# Mutating a minibinder against a PatA-like N-terminal domain

The target is a PatA-like N-terminal domain-containing protein from the cyanobacterial family Leptolyngbyaceae. Its binding site is formed mainly by two helices and a neighboring stretch of strand, and mixes nonpolar side chains with polar and charged ones.

Target sequence, possibly one domain of the protein: MNPEMTKLTHDLMALSQQRATGELVVRYKNEAVPAWKLYFYMGRLVYATGGSHSVRRWYRAIKQHCPDLLNSSWLNNANATEQPWEVDLLNQMVAQNLITTAQAKLITQSIVQEVMFALIEETVPDQSVETQCQNCPT

The starting binder, with 64 residues and three helices: MTEKELLAILFLFLFEGKISNREFVEAMEAFLAGEEDEEDVRRILEEARRFWKEKGKKYREYYQ

Modelled complex:
Amino acid sequence: MNPEMTKLTHDLMALSQQRATGELVVRYKNEAVPAWKLYFYMGRLVYATGGSHSVRRWYRAIKQHCPDLLNSSWLNNANATEQPWEVDLLNQMVAQNLITTAQAKLITQSIVQEVMFALIEETVPDQSVETQCQNCPT
Amino acid sequence: MTEKELLAILFLFLFEGKISNREFVEAMEAFLAGEEDEEDVRRILEEARRFWKEKGKKYREYYQ
């Protein structure tokens, strides 16, 4: 692999150094794979989502950490009103005492971990990746 | 271990609070320069390599 730092690596290191807060959209130029979205607060990754199979990923995390909610009427009728939709649903579930904050954290950790490894496995050569940071501070 | 694999793992470490922003940048810079002499950096990079060996194969098989 080339010794040059990839654009993604450069952008993420810069975001961390600048303690940026915002949304980083990672998209392939080829457009075959939906964009990934990485969320930052003060240079720390706080959530990650997007890419292929986000709904399957969500239900996989639910099955792993709060399986009693699978096929529940609440989950079948749930509507997110804010992005990212998974975080909005988790916040509603905690607020309604359907899960604990600890369960919400475990679900979030499972999703973030899966997205970061999916990003590795689904990434084509680095020069095909575009990034855009929305609402990044100067 | 590749640059992208390390990047993803160190972001997970940031997310989990295992390393600071400074440690993340220093570890990435050291890896890219091939200069892993400093003890704290070496420890972080060794932990990342262990994490990849334990978890990364599982995720690759999952997406295959």

Every structure and effect described here comes from comparing computed models, and none is measured. Each candidate is built on the best design so far, and mutations always refer to the binder.

## E5->D/F15->G/F51->Y

In the starting binder, E5 rests on target I120, F15 on target L45, V46, T108, Q109 and V112, and F51 on target F117. Once these mutations are in the sequence, predicted affinity is about unchanged, and the starting design stays.

D5 sits near the like charge of target E121, G15 gives up nearly all the packing, and Y51 adds a hydrogen bond to target Q113. Gains may offset losses, but the contacts do not really explain why losing the F15 ring is tolerated.

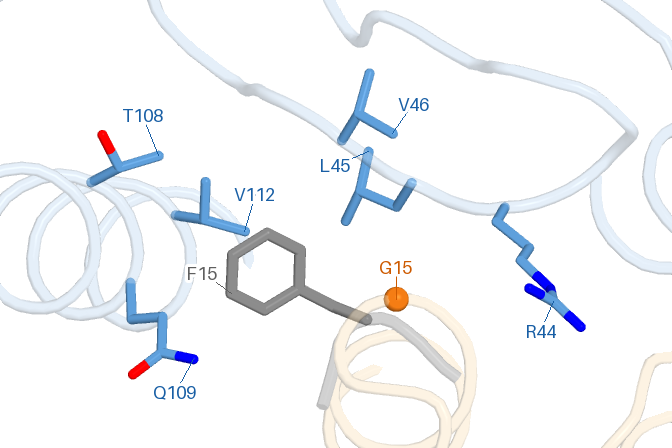
F15->G beside target L45, V46 and V112, with the old side chain gray, the new one orange and target residues blue. These views use one predicted model apiece and draw its polar contacts as dashes; the discussion ignores those that don't recur across predictions.

## E3->S/E5->N/A8->M

Along the first helix, E3 hydrogen-bonds to target T9, E5 touches target I120, and A8 lies against target M116 and I120. This variant, set against the starting design, is predicted to be a roughly equivalent binder and is not kept.

M8 reaches further, to target L8, L12 and L119, while N5 stays on target I120 and S3 loses the hydrogen bond. Binder L12 also leaves target M116, so the larger methionine may merely redistribute packing.

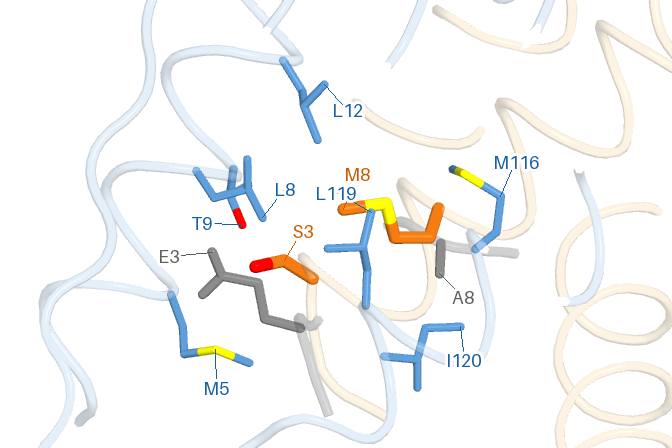
A8->M and E3->S with target L8, T9, L12, M116, L119 and I120.

## L12->I/E38->S

Binder L12 sits against target V112, Q113 and M116, while E38, in a loop, has no lasting contact with the target. If we introduce both mutations, we see much tighter predicted binding, and this becomes the best design so far.

I12 exchanges target V112 for F117. Binder I9 also reaches that ring, binder E16 hydrogen-bonds to target Q113, and binder Y62 meets target E114. Isoleucine branches closer to the backbone than leucine, which may seat the helix better. S38 makes no steady contact, so I12 is the likelier cause.

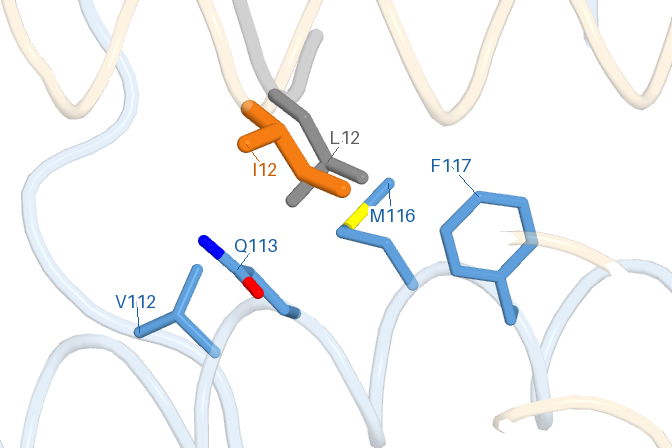
L12->I with target V112, Q113, M116 and F117.

## N21->P

N21, in the binder's second helix, hydrogen-bonds to target S16 and to the backbone of target S16, M42 and G43. The proline variant's modelled engagement with the target likely intensifies, and the mutation is carried forward.

P21 gives up those bonds and leans on target Q17. The binder shifts, bringing its K4 to the backbone of target E121 and its L7 onto target M1 and M5. Releasing the asparagine's polar tether may let the whole binder settle into a better position.

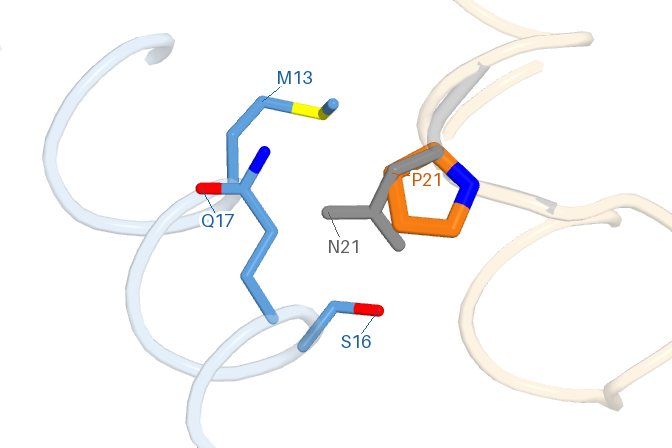
N21->P near target M13, S16 and Q17, with the old binder laid onto the new pose.

## I12->L/E46->K

Binder I12 contacts target Q113, M116 and F117, whereas E46 has no regular partner on the target. It seems that this pair, placed in the best design so far, is highly unfavorable to predicted binding, and it is dropped.

Binder L12 trades target M116 for V112, and the binder moves, undoing the K4 and L7 contacts gained with proline. K46 makes no steady contact, which points toward position 12.

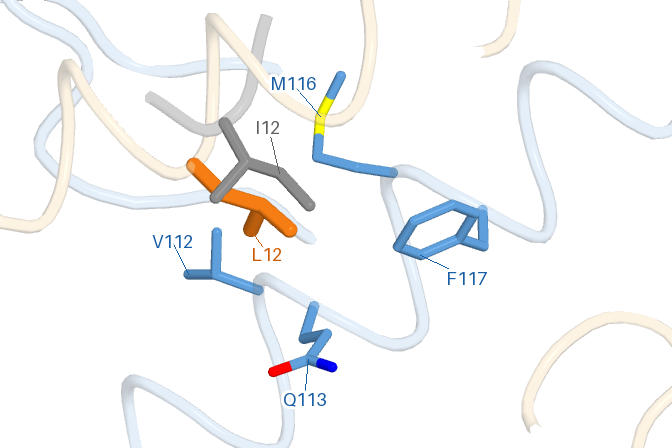
I12->L with target V112, Q113, M116 and F117.

## I12->L

This candidate changes only I12, the neighbor of target Q113, M116 and F117. Once leucine is in the sequence, affinity is expected to be far lower, so isoleucine stays.

The leucine again takes target V112 in place of M116, and the binder shifts, losing the bonds from K4 to the backbone of target I120 and E121. This mutation alone is enough for a large loss. In this sequence background, branching at position 12 appears to govern how the first helix sits.

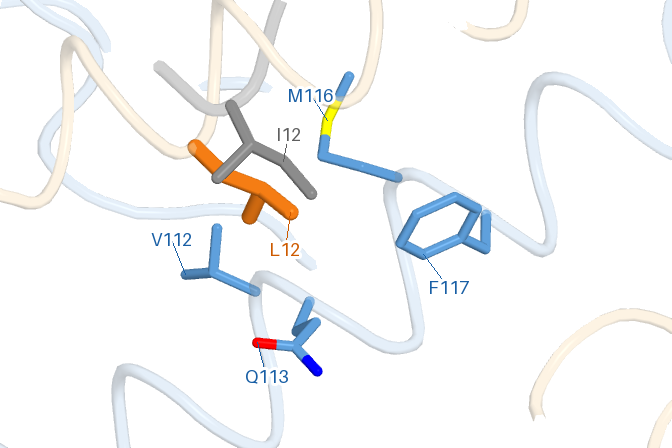
The single mutation I12->L among target V112, Q113, M116 and F117.

## K4->D/F15->I

K4 hydrogen-bonds to the backbone of target I120 and E121. F15 now nestles among target L12, S16, F40 and L45, with a backbone-to-backbone hydrogen bond to that L45. This variant, set against the best design so far, is a much weaker predicted binder and is discarded.

D4 only grazes target I120, and I15 retains just the packing against target L45. Aspartate cannot donate lysine's hydrogen bonds, and isoleucine fills less space than a phenyl ring. Either could account for the loss.

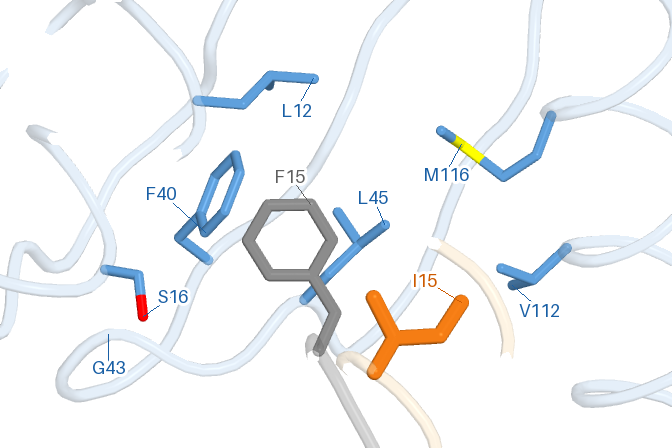
F15->I with target L12, S16, F40 and L45.

## F15->A/W52->L

F15 occupies the pocket around target F40 and L45, and W52, in the third helix, lies on target F117. If we shrink both, we see looser predicted binding, and neither mutation is kept.

A15 touches only target L45, L52 still reaches target F117, and the binder shifts. Emptying the pocket is a plausible cost, although the two mutations are not separated. Glycine was tolerated here in the first candidate, so any need for the ring probably depends on the pose.

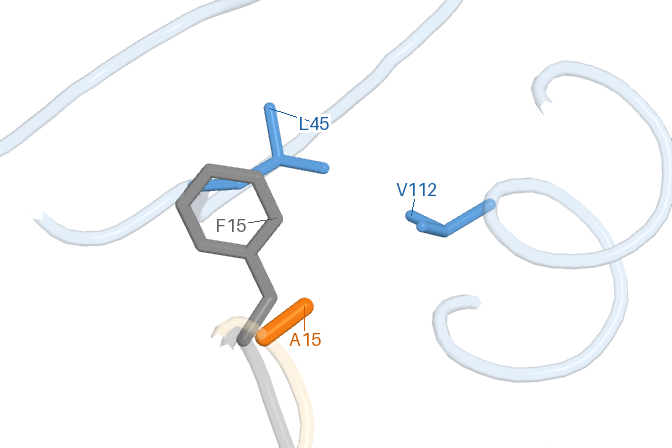
F15->A near target L45 and V112, with the old binder superimposed on the new pose.

## F11->W/I12->S

F11 bridges both target helices, touching their T9, L12, M13, M116 and I120, while I12 meets target Q113, M116 and F117. This variant's computed engagement likely fades sharply, and it is set aside.

The binder cannot be placed reliably, so there are no new contacts to interpret. Tryptophan may crowd the center of the interface while serine removes nonpolar surface, but both ideas are conjecture.

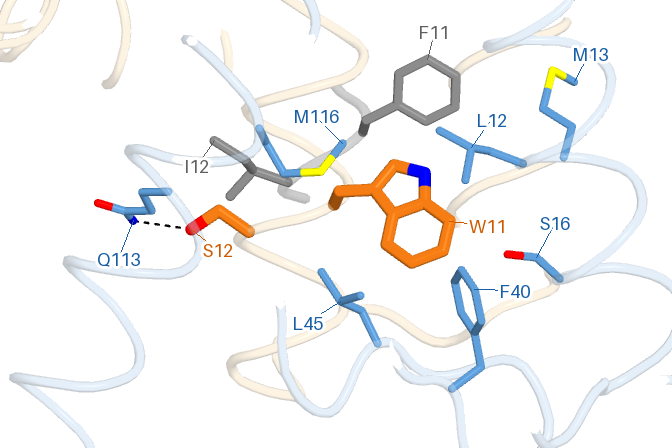
F11->W and I12->S with target L12, M13, F40, Q113 and M116.

## K4->I

K4 lies along target I120 and bonds to the backbone of target I120 and E121. It seems that isoleucine here is unfavorable to predicted binding, so lysine is retained.

I4 finds packing against target M5, L8, T9 and I120, and the binder moves, taking its L7 off target M1 and M5. The added nonpolar contact apparently cannot replace hydrogen bonds that help position the helix.

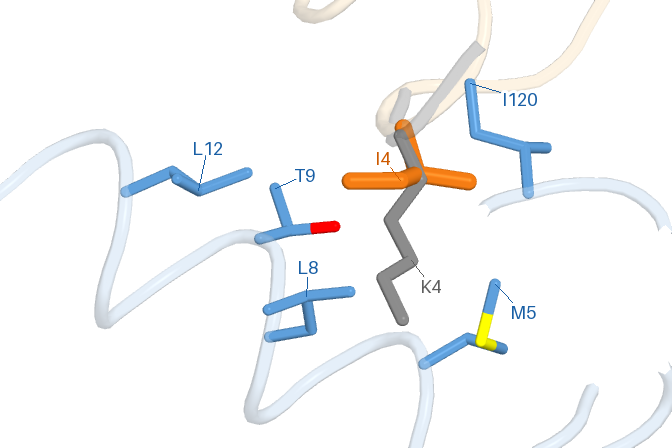
K4->I with target M5, L8, T9 and I120, the old binder overlaid on the new pose.

## E5->D/I12->L/W52->Y

E5 only brushes target F117, I12 contacts target Q113, M116 and F117, and W52 also rests on that ring. Once all three mutations are in the sequence, predicted affinity is higher, and this becomes the best design so far.

D5 remains marginal, and Y52 has no steady target contact. This time binder L12 holds target Q113 and M116, and binder A8 and F15 also reach M116. Since leucine alone was costly, one or both of the smaller residues at 5 and 52 probably change how it fits.

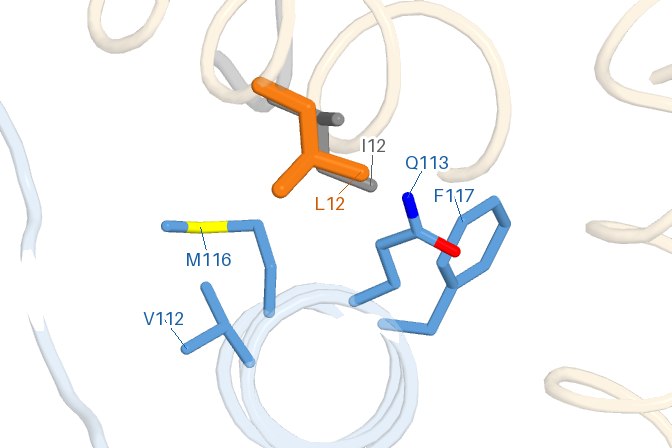
I12->L from the triple mutant, with target V112, Q113, M116 and F117.

## F51->Y/K55->R

In the third helix, F51 lies against target Q113 and F117, while K55 scarcely reaches target Q113. This variant, set against the best design so far, is predicted to be a far weaker binder and is rejected.

Y51 hydrogen-bonds to target Q113, and R55 touches target F117 and forms a salt bridge with target E121. However, binder F11 leaves target M13, and binder Y63 loses target H53 and its bond to target E114. The new polar pairs may come at the expense of fit elsewhere.

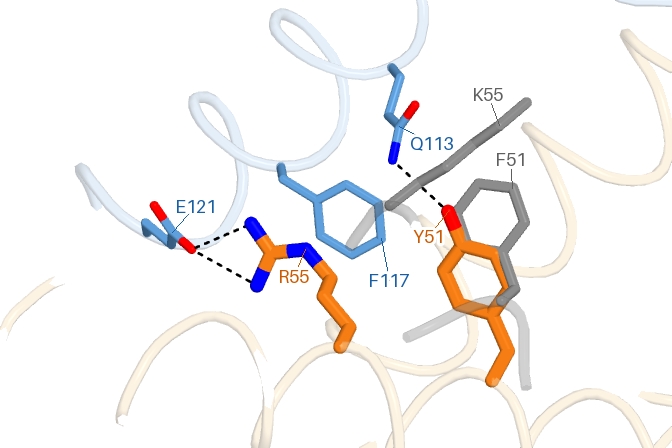
F51->Y and K55->R with target Q113, F117 and E121.

## I9->E

Binder I9 leans on target F117. If we introduce glutamate, we see much looser binding in the prediction, so isoleucine remains.

E9 finds no stable partner, and the binder shifts, separating its A8 from target M116 and breaking the bond between K4 and target E121. A carboxylate is costly to bury against a phenyl ring, which probably explains the retreat.

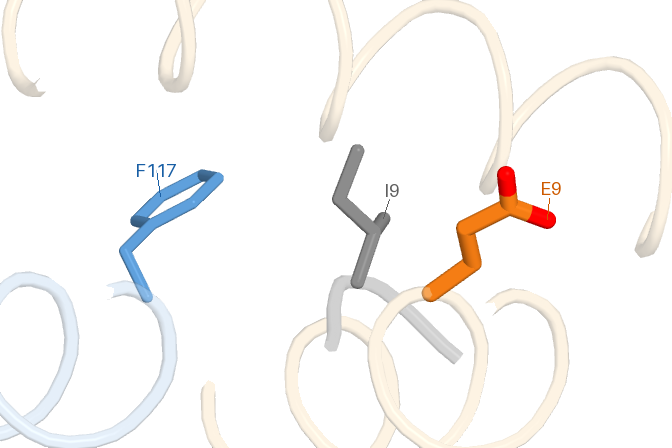
I9->E beside target F117.

## Y63->R

Y63, near the binder's C terminus, touches target H53, E114 and A118 and hydrogen-bonds to that glutamate. The arginine variant's predicted engagement likely remains steady, and tyrosine is kept.

R63 stays on target A118 and forms a salt bridge with target E122. This acidic edge seems to accept one polar interaction in exchange for another.

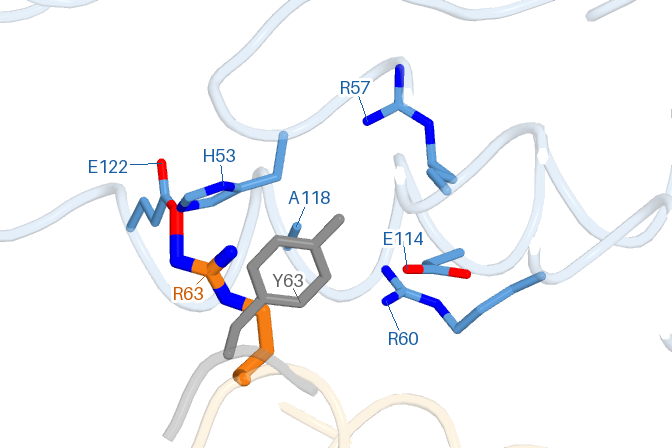
Y63->R with target H53, E114, A118 and E122.

## L14->S

Binder L14 rests against target S16. It seems that serine, placed in the best design so far, is strongly unfavorable to modelled binding, and it is not adopted.

S14 makes a backbone hydrogen bond to target R44, but the binder shifts and its F11 loses target T9 and M13. Leucine may brace the central packing more than its modest contact suggests.

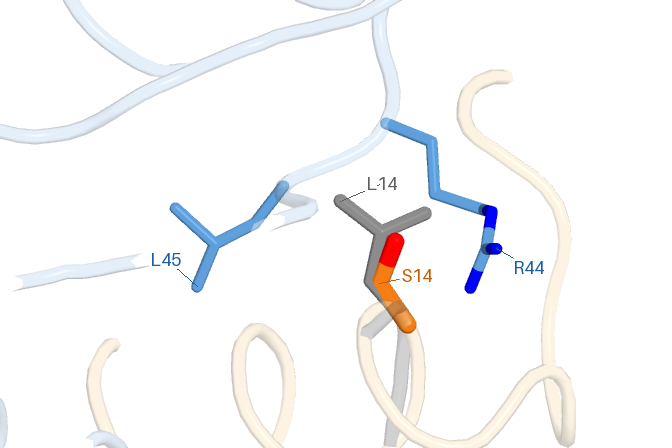
L14->S near target R44 and L45, with the old binder laid onto the new pose.

## L14->Y

The same leucine, next to target S16, now becomes tyrosine. Once it is in the sequence, computed affinity is lower, and leucine stays.

Y14 contacts target M13 and S16 and bonds to the methionine's backbone. Meanwhile binder F11 loses target M13, and F15 loses its backbone bond to target L45. Taken with serine, this suggests that position 14 needs enough nonpolar bulk to support its neighbors without displacing them.

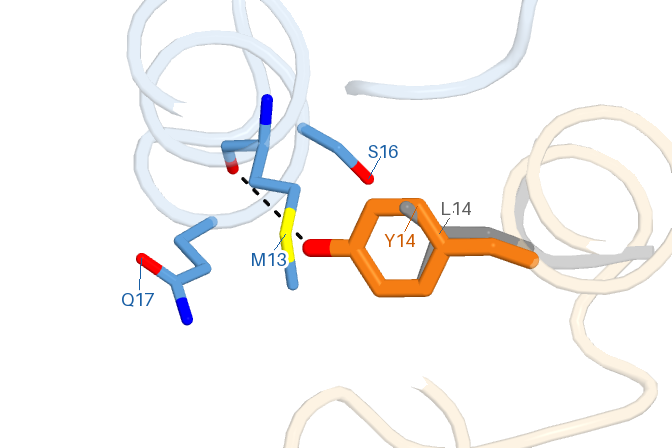
L14->Y with target M13, S16 and Q17.

## K4->M

K4 now lies on target I120 and hydrogen-bonds to the backbone of target E121. The methionine variant, set against the best design so far, is expected to be a much weaker binder and is not kept.

M4 preserves the packing but not the bond, and the binder shifts, drawing its F11 off target T9 and M13. Methionine resembles lysine's flexible stem without its amine, so, as with aspartate and isoleucine, the missing donor is a likely cause.

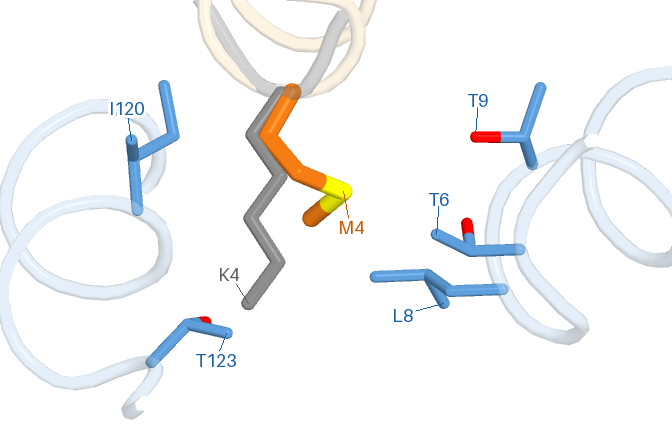
K4->M near target T9, I120 and T123, with the old binder superimposed on the new pose.

## E5->D/N21->P/E38->S/W52->Y

The overall best design comes from the E5->D/I12->L/W52->Y candidate and carries these four net mutations, with position 12 back at leucine. It is predicted to bind far better than the start, and its interface is modelled with confidence.

Final sequence: MTEKDLLAILFLFLFEGKISPREFVEAMEAFLAGEEDSEDVRRILEEARRFYKEKGKKYREYYQ

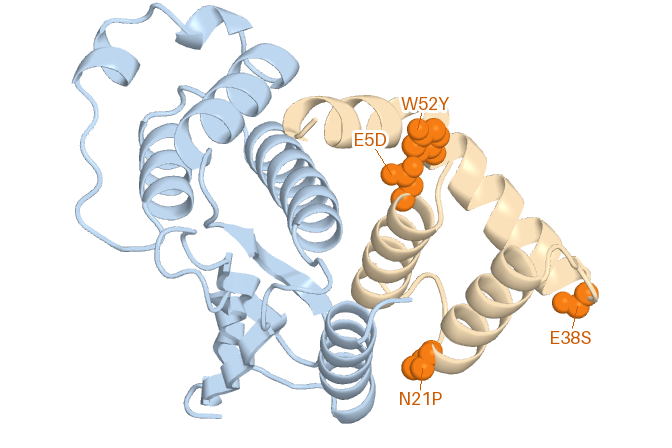
The final complex, with the target pale blue, the binder pale orange and side chains that differ from the start as orange spheres.

The predictions favor a nonpolar face on the binder's first helix: F11 between the target helices, F15 by target F40 and L45, and A8, I9 and L12 over target M116 and F117. Position 14 suits a medium-sized nonpolar residue. At position 12, the favored residue is the one that keeps contact with target M116: isoleucine alongside binder E5 and W52, with leucine working alongside D5 and Y52.

Around that core, they favor lysine at binder position 4, bonded to the backbone of target E121, and proline at 21. Binder F51, Y59, Y62 and Y63 cover the region of target Q113, E114 and F117, and position 63 also accepts arginine. The predictions argue against glutamate at 9, serine or tyrosine at 14, losing the amine at 4, and adding polar contacts that disturb the central packing.